Designing a minibinder against a sponge profilin

The target was a profilin-1A-like protein from the sponge Sycon ciliatum, a member of a family known for binding actin.

Target sequence: MSWQQYVDYLLGTKCVTKAAILGLSNGQVWATTPGFAVSAIEVGVLRNAYQNPEDLYSNGLIVAGMHFVFLRRSGESALYGRKGANSGGVCICKTLTALIVGYYENGIQPGSCNAVVEKLGDYLREQHY

The binder was a helical protein of 63 residues.

Starting sequence: MTPYEKYRAGLITLREAVEEVGEKVGNGEPISEEDFEKLEEAAANDPKFLAQLKALRQYQREQ

The two are predicted to dock like this:
Amino acid sequence: MSWQQYVDYLLGTKCVTKAAILGLSNGQVWATTPGFAVSAIEVGVLRNAYQNPEDLYSNGLIVAGMHFVFLRRSGESALYGRKGANSGGVCICKTLTALIVGYYENGIQPGSCNAVVEKLGDYLREQHY
Amino acid sequence: MTPYEKYRAGLITLREAVEEVGEKVGNGEPISEEDFEKLEEAAANDPKFLAQLKALRQYQREQ
């Protein structure tokens, strides 16, 4: 399955409105949703936050130029953020080699997005990614 | 028990309480203004935890 097929899979769940998969080490875009531009600088900041999530308390999560309030880390792999009551949120899941980003708009349950992004992350880790 | 009550009882650390607050706020389970104030007081010497509590409190108010 191509990286774009994984992005298309997330979008097809209808629990994720935009998705991207980035190379963890260099922030290179492996696949994304048209117009959803997660930068290499943003990937670098997110990568380092898994070791030091307290740095997110002041700065929040920055994804594709959007700012989200950092809510919490889930295990060693997932970060959750919310933009506001009438906005959306984000789930960011780290694997061995990739960062999976799922953004959802208002009207989608945060837990639904989190679950499908983390499930894909678990699958990719099992495939040694 | 609330995250503050667990913290005061010694059942969880301040970090764990802040993380539980984030989970509850993110799931739409409100934290009282009084509990935020008590947790912020407990975090007074922990600038990153204090900042996170203030951010979560403001986010909840905007719901």
């Amino acid at each position: 399955m191509s990286w774009q097929q994984y992005v298309d899979y997330l979008l097809g769940t209808k629990c994720v409105t935009k998705a991207a998969i980035l190379g963890l080490s260099n922030g290179q875009v492996w696949a994304t949703t048209p117009g959803f531009a997660v930068s290499a600088i943003e990937v670098g900041v997110l990568r380092n936050a898994y070791q030091n999530p307290e740095d997110l308390y002041s700065n929040g999560l920055i994804v594709a130029g959007m700012h989200f309030v950092f809510l919490r880390r889930s295990g060693e792999s997932a970060l959750y953020g919310r933009k506001g009551a009438n906005s959306g949120g984000v789930c960011i899941c780290k694997t061995l080699t990739a960062l999976i980003v799922g953004y959802y708009e208002n009207g989608i349950q945060p837990g639904s997005c989190n679950a499908v992004v983390e499930k894909l992350g678990d699958y990719l880790r099992e495939q040694h990614y | 028990m609330t995250p503050y009550e667990k913290y005061r009882a010694g059942l969880i650390t301040l970090r764990e309480a802040v993380e539980e607050v984030g989970e509850k706020v993110g799931n739409g389970e409100p934290i009282s203004e009084e509990d935020f104030e008590k947790l912020e007081e407990a975090a007074a010497n922990d600038p990153k935890f204090l900042a996170q509590l203030k951010a979560l409190r403001q986010y909840q108010r905007e719901q």

The site on the target spanned a helical stretch (P53, E54, Y57, S58), strand residues (V69 to R72, and R82) and a loop (G84, A85). All structures and binding outcomes here came from computation, not from measurement. Each variant was compared with the parent sequence, meaning the best design up to that point, and every change was made in the binder.

1. K48R+Q52H was predicted to leave binding about the same, so the parent sequence stayed. The starting design had no reliable placement on the target. Here, in the binder's fourth helix, R48 lay against target E54 and Y57, while H52 touched Y57 and F70 and hydrogen-bonded to the F70 backbone. A plausible interface alone did not amount to a gain.

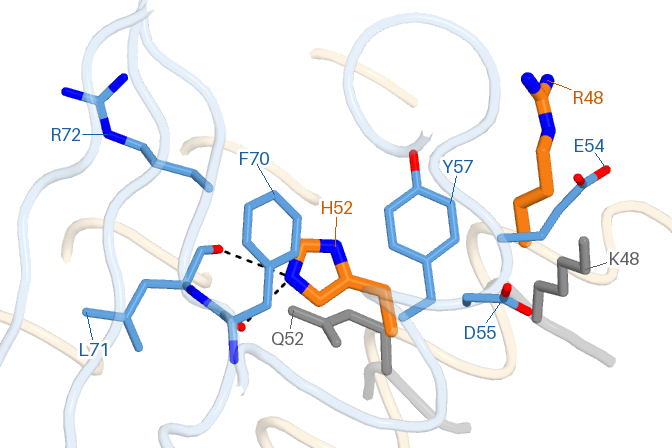
K48R+Q52H near target E54, Y57 and F70, with old side chains gray, new ones orange and target residues blue. Each close-up shows one of several predicted models, with close polar atoms joined by dashes; the description keeps to bonds found in a majority of the models.

2. P47E+K48Q also made no real difference to predicted binding and was dropped. Neither the parent sequence nor the variant docked convincingly, leaving no contacts to interpret.

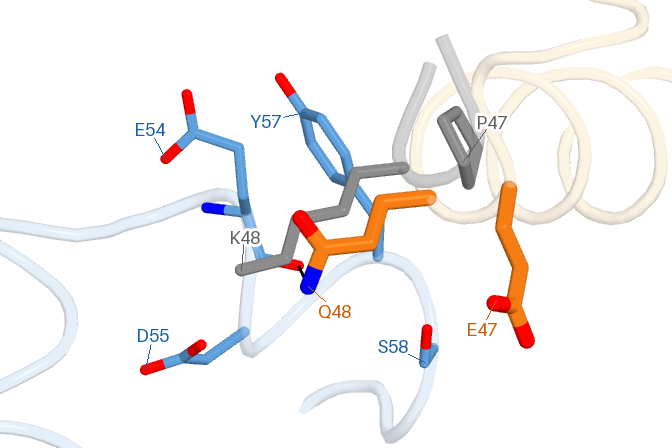
P47E+K48Q near target E54, D55, Y57 and S58.

3. E19D+Q52H was predicted to boost binding greatly and became the parent sequence. The binder now had a defined position: D19, in its second helix, hydrogen-bonded to target Y57, and H52 rested against Y57 and F70. Since Q52H had brought no gain alongside K48R, the shorter acid at 19 may have helped fix the tyrosine in place, though neither change was tested alone.

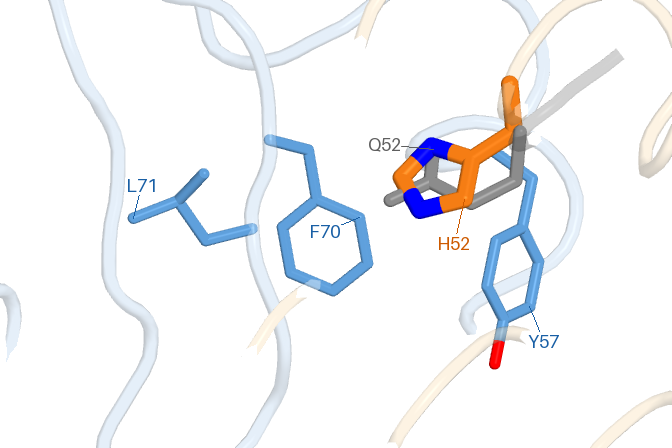
Q52H beside target Y57, F70 and L71.

4. V18M+A55K was predicted to bind worse and was set aside. Binder M18 touched target Y57, as valine had. Where A55 had only grazed target V69, lysine reached the S58 backbone, but the hydrogen bonds from binder D19 to Y57 and from the binder G26 backbone to R82 disappeared. The long, charged side chain may have nudged the helices out of register.

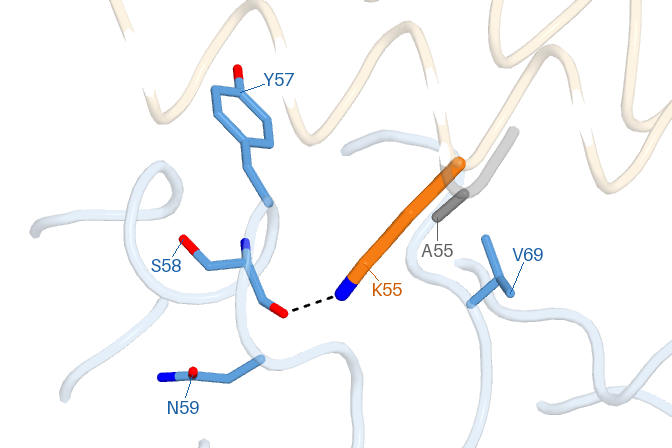
A55K among target Y57, S58, N59 and V69.

5. R15E+Y59L gave a predicted gain, and both changes were carried forward. Binder R15 had simply leaned on target Y57, whereas glutamate added a hydrogen bond to it and a salt bridge with R73. Binder Y59 had lain against target R82, and leucine reached V69 and G84 as well. A compact hydrophobic side chain plausibly fitted that patch better, although either change could have supplied the gain.

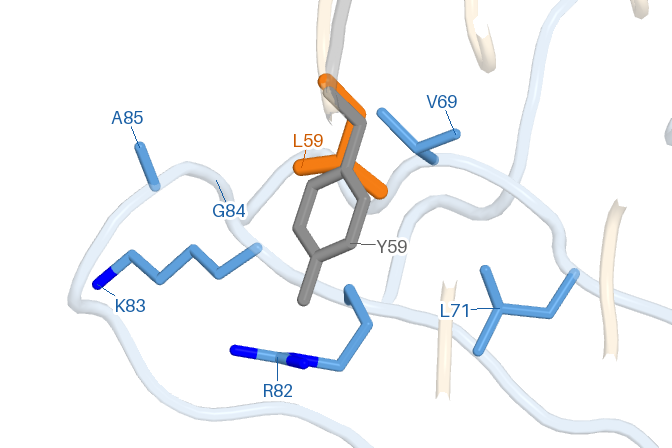
Y59L beside target V69, R82 and G84.

6. E15R+E23R+L56N was predicted to strengthen binding and became the parent sequence. The restored binder R15 formed a salt bridge with target E54, replacing the glutamate's links to Y57 and R73. Binder R23 still touched target R72 but lacked the salt bridge E23 had made. At 56, a leucine that had merely brushed target V69, F70 and L71 gave way to an asparagine bonded to the F70 backbone. Binder K48 also paired with E54, and H52 hydrogen-bonded to the F70 and L71 backbone. Satisfying the strand's exposed polar groups and the charge on E54 probably outweighed what was lost.

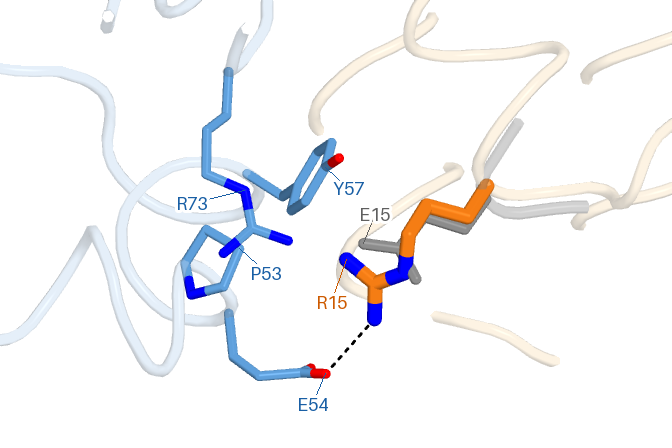
E15R near target E54, Y57 and R73.

7. With V18K+D19A+K48R+N56I, predicted binding weakened sharply, and the variant was discarded. The binder sat differently, with K18 bonded to the target S58 backbone and R48 away from E54, just grazing H67. Binder A19 and I56 touched target Y57 and V69, but their side chains could not make the former hydrogen bonds to Y57 and F70. Losing these polar anchors together likely released the binder from its position.

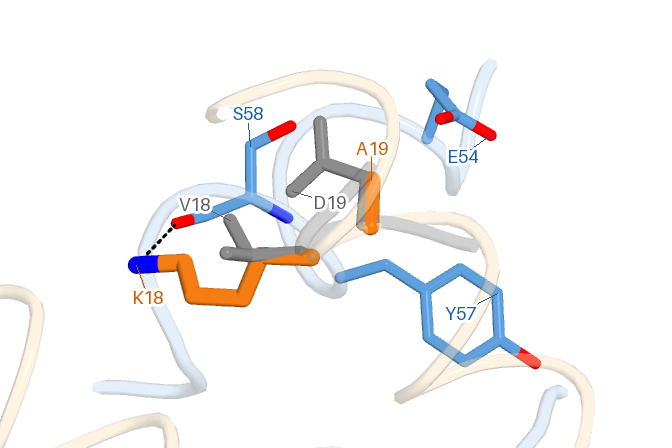
V18K+D19A near target E54, Y57 and S58, with the old binder laid onto the new pose.

8. V18M+A55K, tried on the newer parent sequence, brought a large predicted loss and was again dropped. The binder changed position, so that M18 met target V69 instead of Y57, and K55 found no lasting partner. The pair had now fared poorly in two backgrounds, without revealing which change was responsible.

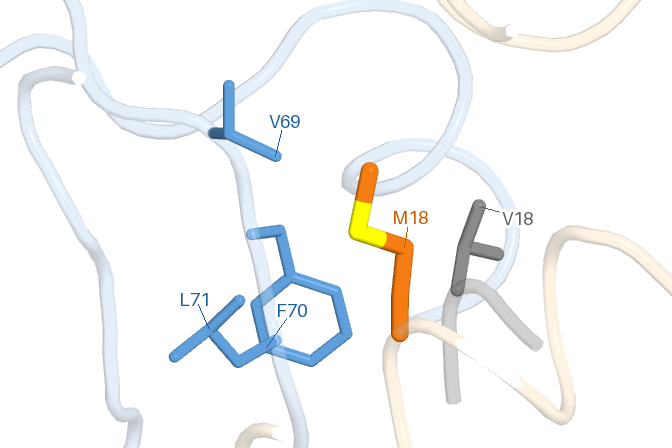
V18M near target V69, F70 and L71, with the old binder laid onto the new pose.

9. L11E+V18M+R23E+F36W was predicted to bind better, and all four changes entered the parent sequence. Binder positions 11 and 36 had no consistent target contact before or after. M18 kept valine's contact with target Y57, and E23 lay against R72, removing a like-charge pairing, though no salt bridge appeared. Binder K48 gained contact with target S58, while H52 traded its hydrogen bonds to the F70 and L71 backbone for close contact with L71. These contacts did not clearly explain the gain. Methionine was evidently acceptable at 18, however, which cast suspicion on A55K in variants 4 and 8.

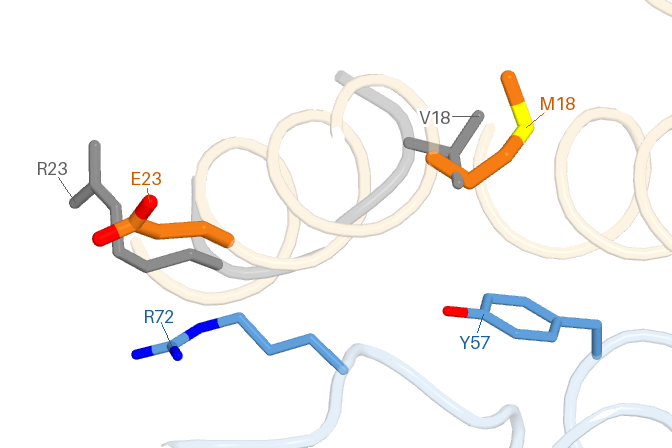
V18M+R23E beside target Y57 and R72.

10. R15E+F49P left predicted binding essentially unchanged and was not kept. Binder E15 hydrogen-bonded to target Y57 instead of pairing with E54, and P49 touched Y57 as phenylalanine had. Binder D19 lost its bond to Y57, and K48 left E54 and Y57 for a salt bridge with target D55. The polar network seemed able to swap partners at little cost.

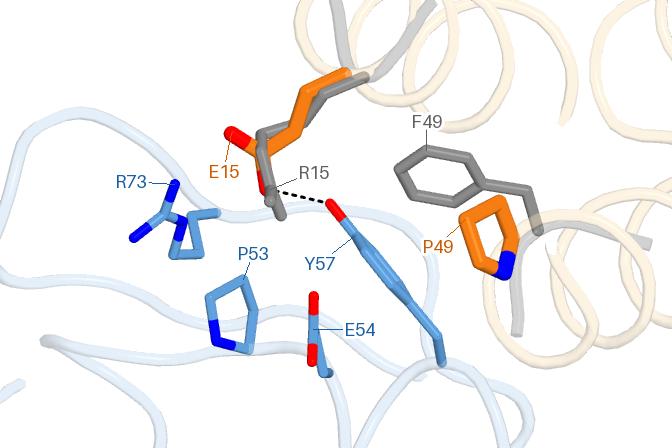
R15E+F49P near target E54, Y57 and R73.

11. F49I+L59N was predicted to diminish binding severely and was rejected. Binder F49 had rested on target Y57, and L59 on V69, R82 and G84, but the variant had no reliable placement. Because proline had been tolerated at 49 in variant 10, replacing the hydrophobic leucine with a polar amide was the likelier cause.

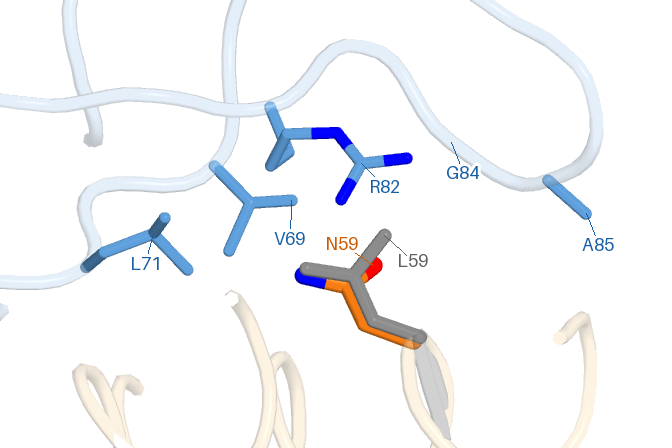
L59N near target V69, R82 and G84, with the variant laid onto the earlier design's pose.

12. For H52V+L59Q the predicted loss was also large, and the parent sequence stood. Binder V52 still touched target Y57 and F70, but lacked the L71 contact and the backbone-to-backbone hydrogen bond with Y57 seen with histidine. Binder Q59 left the leucine's patch, hydrogen-bonding to target R82 and touching P110. As the binder shifted, N56 and Q58 gained contacts with target L71 and A85, while D19 and E23 left R72 and K48 lost its close fit against E54. New polar contacts apparently could not replace the original seating.

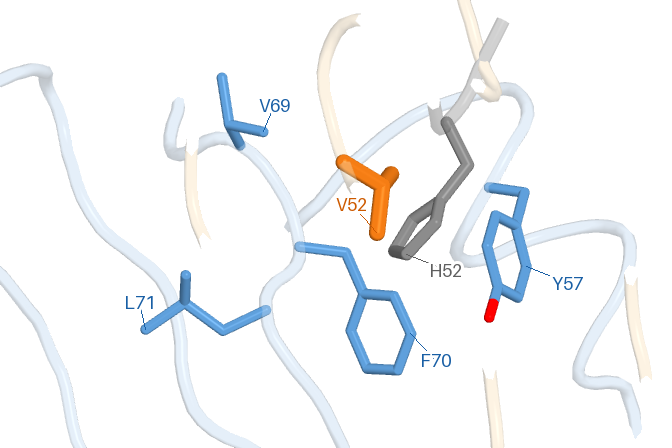
H52V beside target Y57, F70 and L71.

13. A51N+H52R+A55L was predicted to bind far worse and was dropped. Binder N51 touched target S58, as alanine had. R52 hydrogen-bonded to target Y57 and the L71 backbone, but the backbone-to-backbone bond with Y57 was gone. L55 only skimmed the surface where alanine had fitted against target V69. Further off, binder M18 left Y57, K48 lost its salt bridge with E54, and E62 lost its bond to the A85 backbone. Three larger side chains may have propped the helix away from the target.

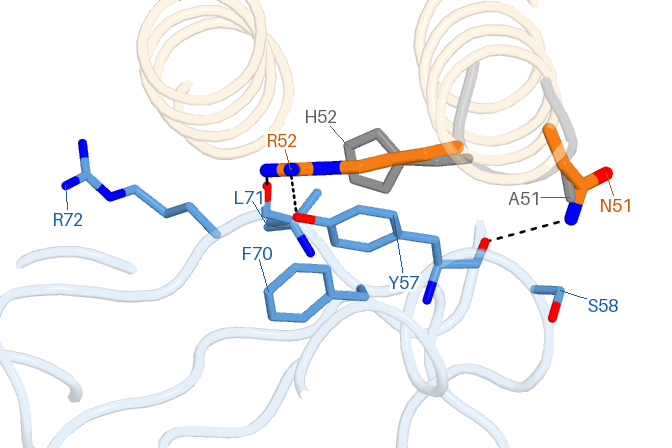
A51N+H52R near target Y57, S58, F70 and L71.

14. M18I+A55L was predicted to weaken binding greatly and was not retained. Both binder positions kept their partners, target Y57 and V69. Yet binder H52 lost its backbone bond with Y57, and K48 left Y57 and gained a salt bridge with target D55. Every variant that enlarged A55 had now shown a predicted loss, suggesting a tight space, although a contribution from M18I could not be excluded.

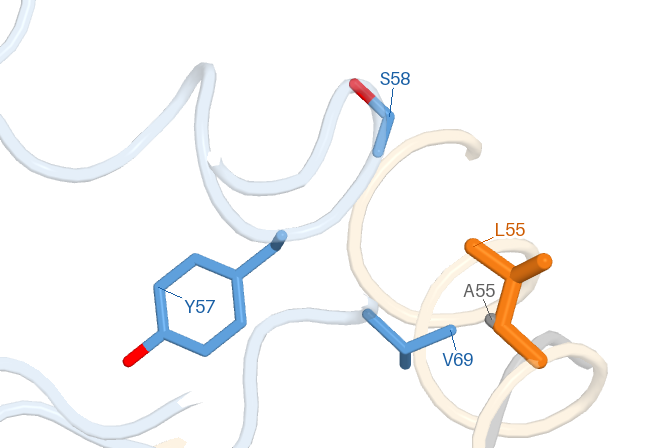
A55L beside target Y57, S58 and V69.

15. D19Y+L59A produced a large predicted loss, with no credible docking, and was discarded. Binder D19 had bonded to target Y57 and touched R72, where a bulky ring may not have fitted. Alanine was probably too short to cover the V69, R82 and G84 patch as L59 had. Either change might have been enough.

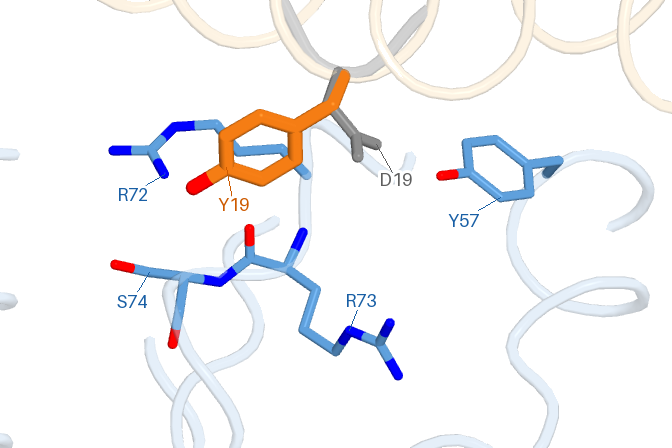
D19Y near target Y57, R72 and R73, with the variant laid onto the earlier design's pose.

16. G26I+K48Y+E62H was predicted to diminish binding sharply and was rejected, again without a reliable placement. Binder G26 had grazed target L71 and R82, perhaps leaving little room for isoleucine. Tyrosine at 48 lacked the charge that had paired with target E54, and E62H replaced a residue bonded to the target A85 backbone. Their separate effects could not be resolved.

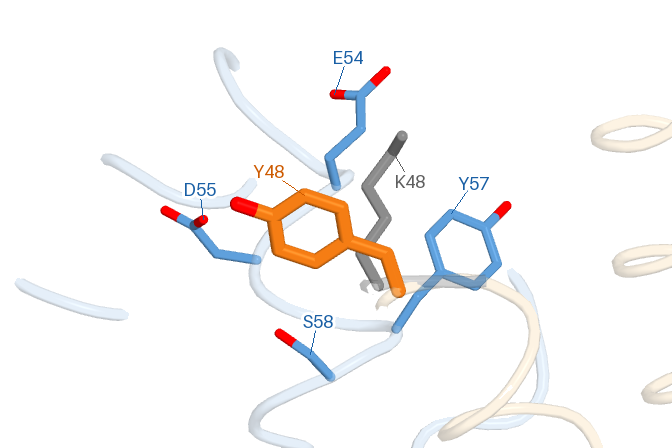
K48Y near target E54, D55, Y57 and S58.

The best design overall was variant 9, which had a confidently modelled interface and was predicted to bind far better than the start. Its net changes were L11E+V18M+E19D+F36W+Q52H+L56N+Y59L.

Final sequence: MTPYEKYRAGEITLREAMDEVGEKVGNGEPISEEDWEKLEEAAANDPKFLAHLKANRQLQREQ

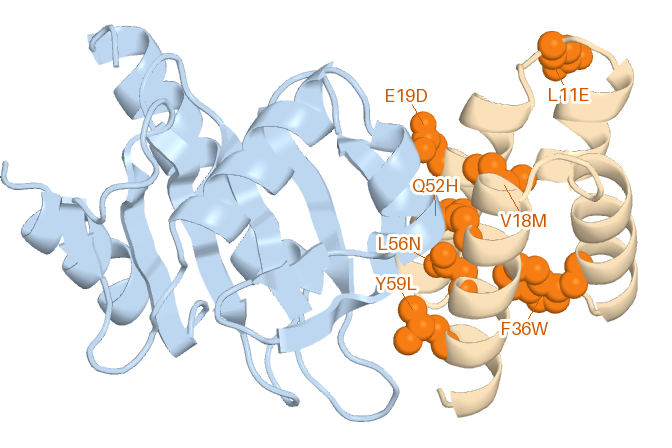
The whole final complex, with the target pale blue, the binder pale orange and side chains that differ from the start as orange spheres.

The predictions favored a binder that surrounded target Y57 from two helices, with a short acid at 19, histidine at 52, a hydrophobic residue such as methionine at 18, and support from F49. Along the target strand, they favored asparagine at 56 for the F70 backbone, a small alanine at 55 against V69, and leucine at 59 over V69, R82 and G84. Around this core, binder R15 and K48 complemented target E54, E23 lay beside R72, and E62 held the A85 backbone, though position 15 accepted either charge. Because changes always came in groups, each preference remained an inference. The clearest things to avoid were bulk at 55, a polar or very small side chain at 59, and replacing D19 or H52, all of which consistently accompanied predicted losses.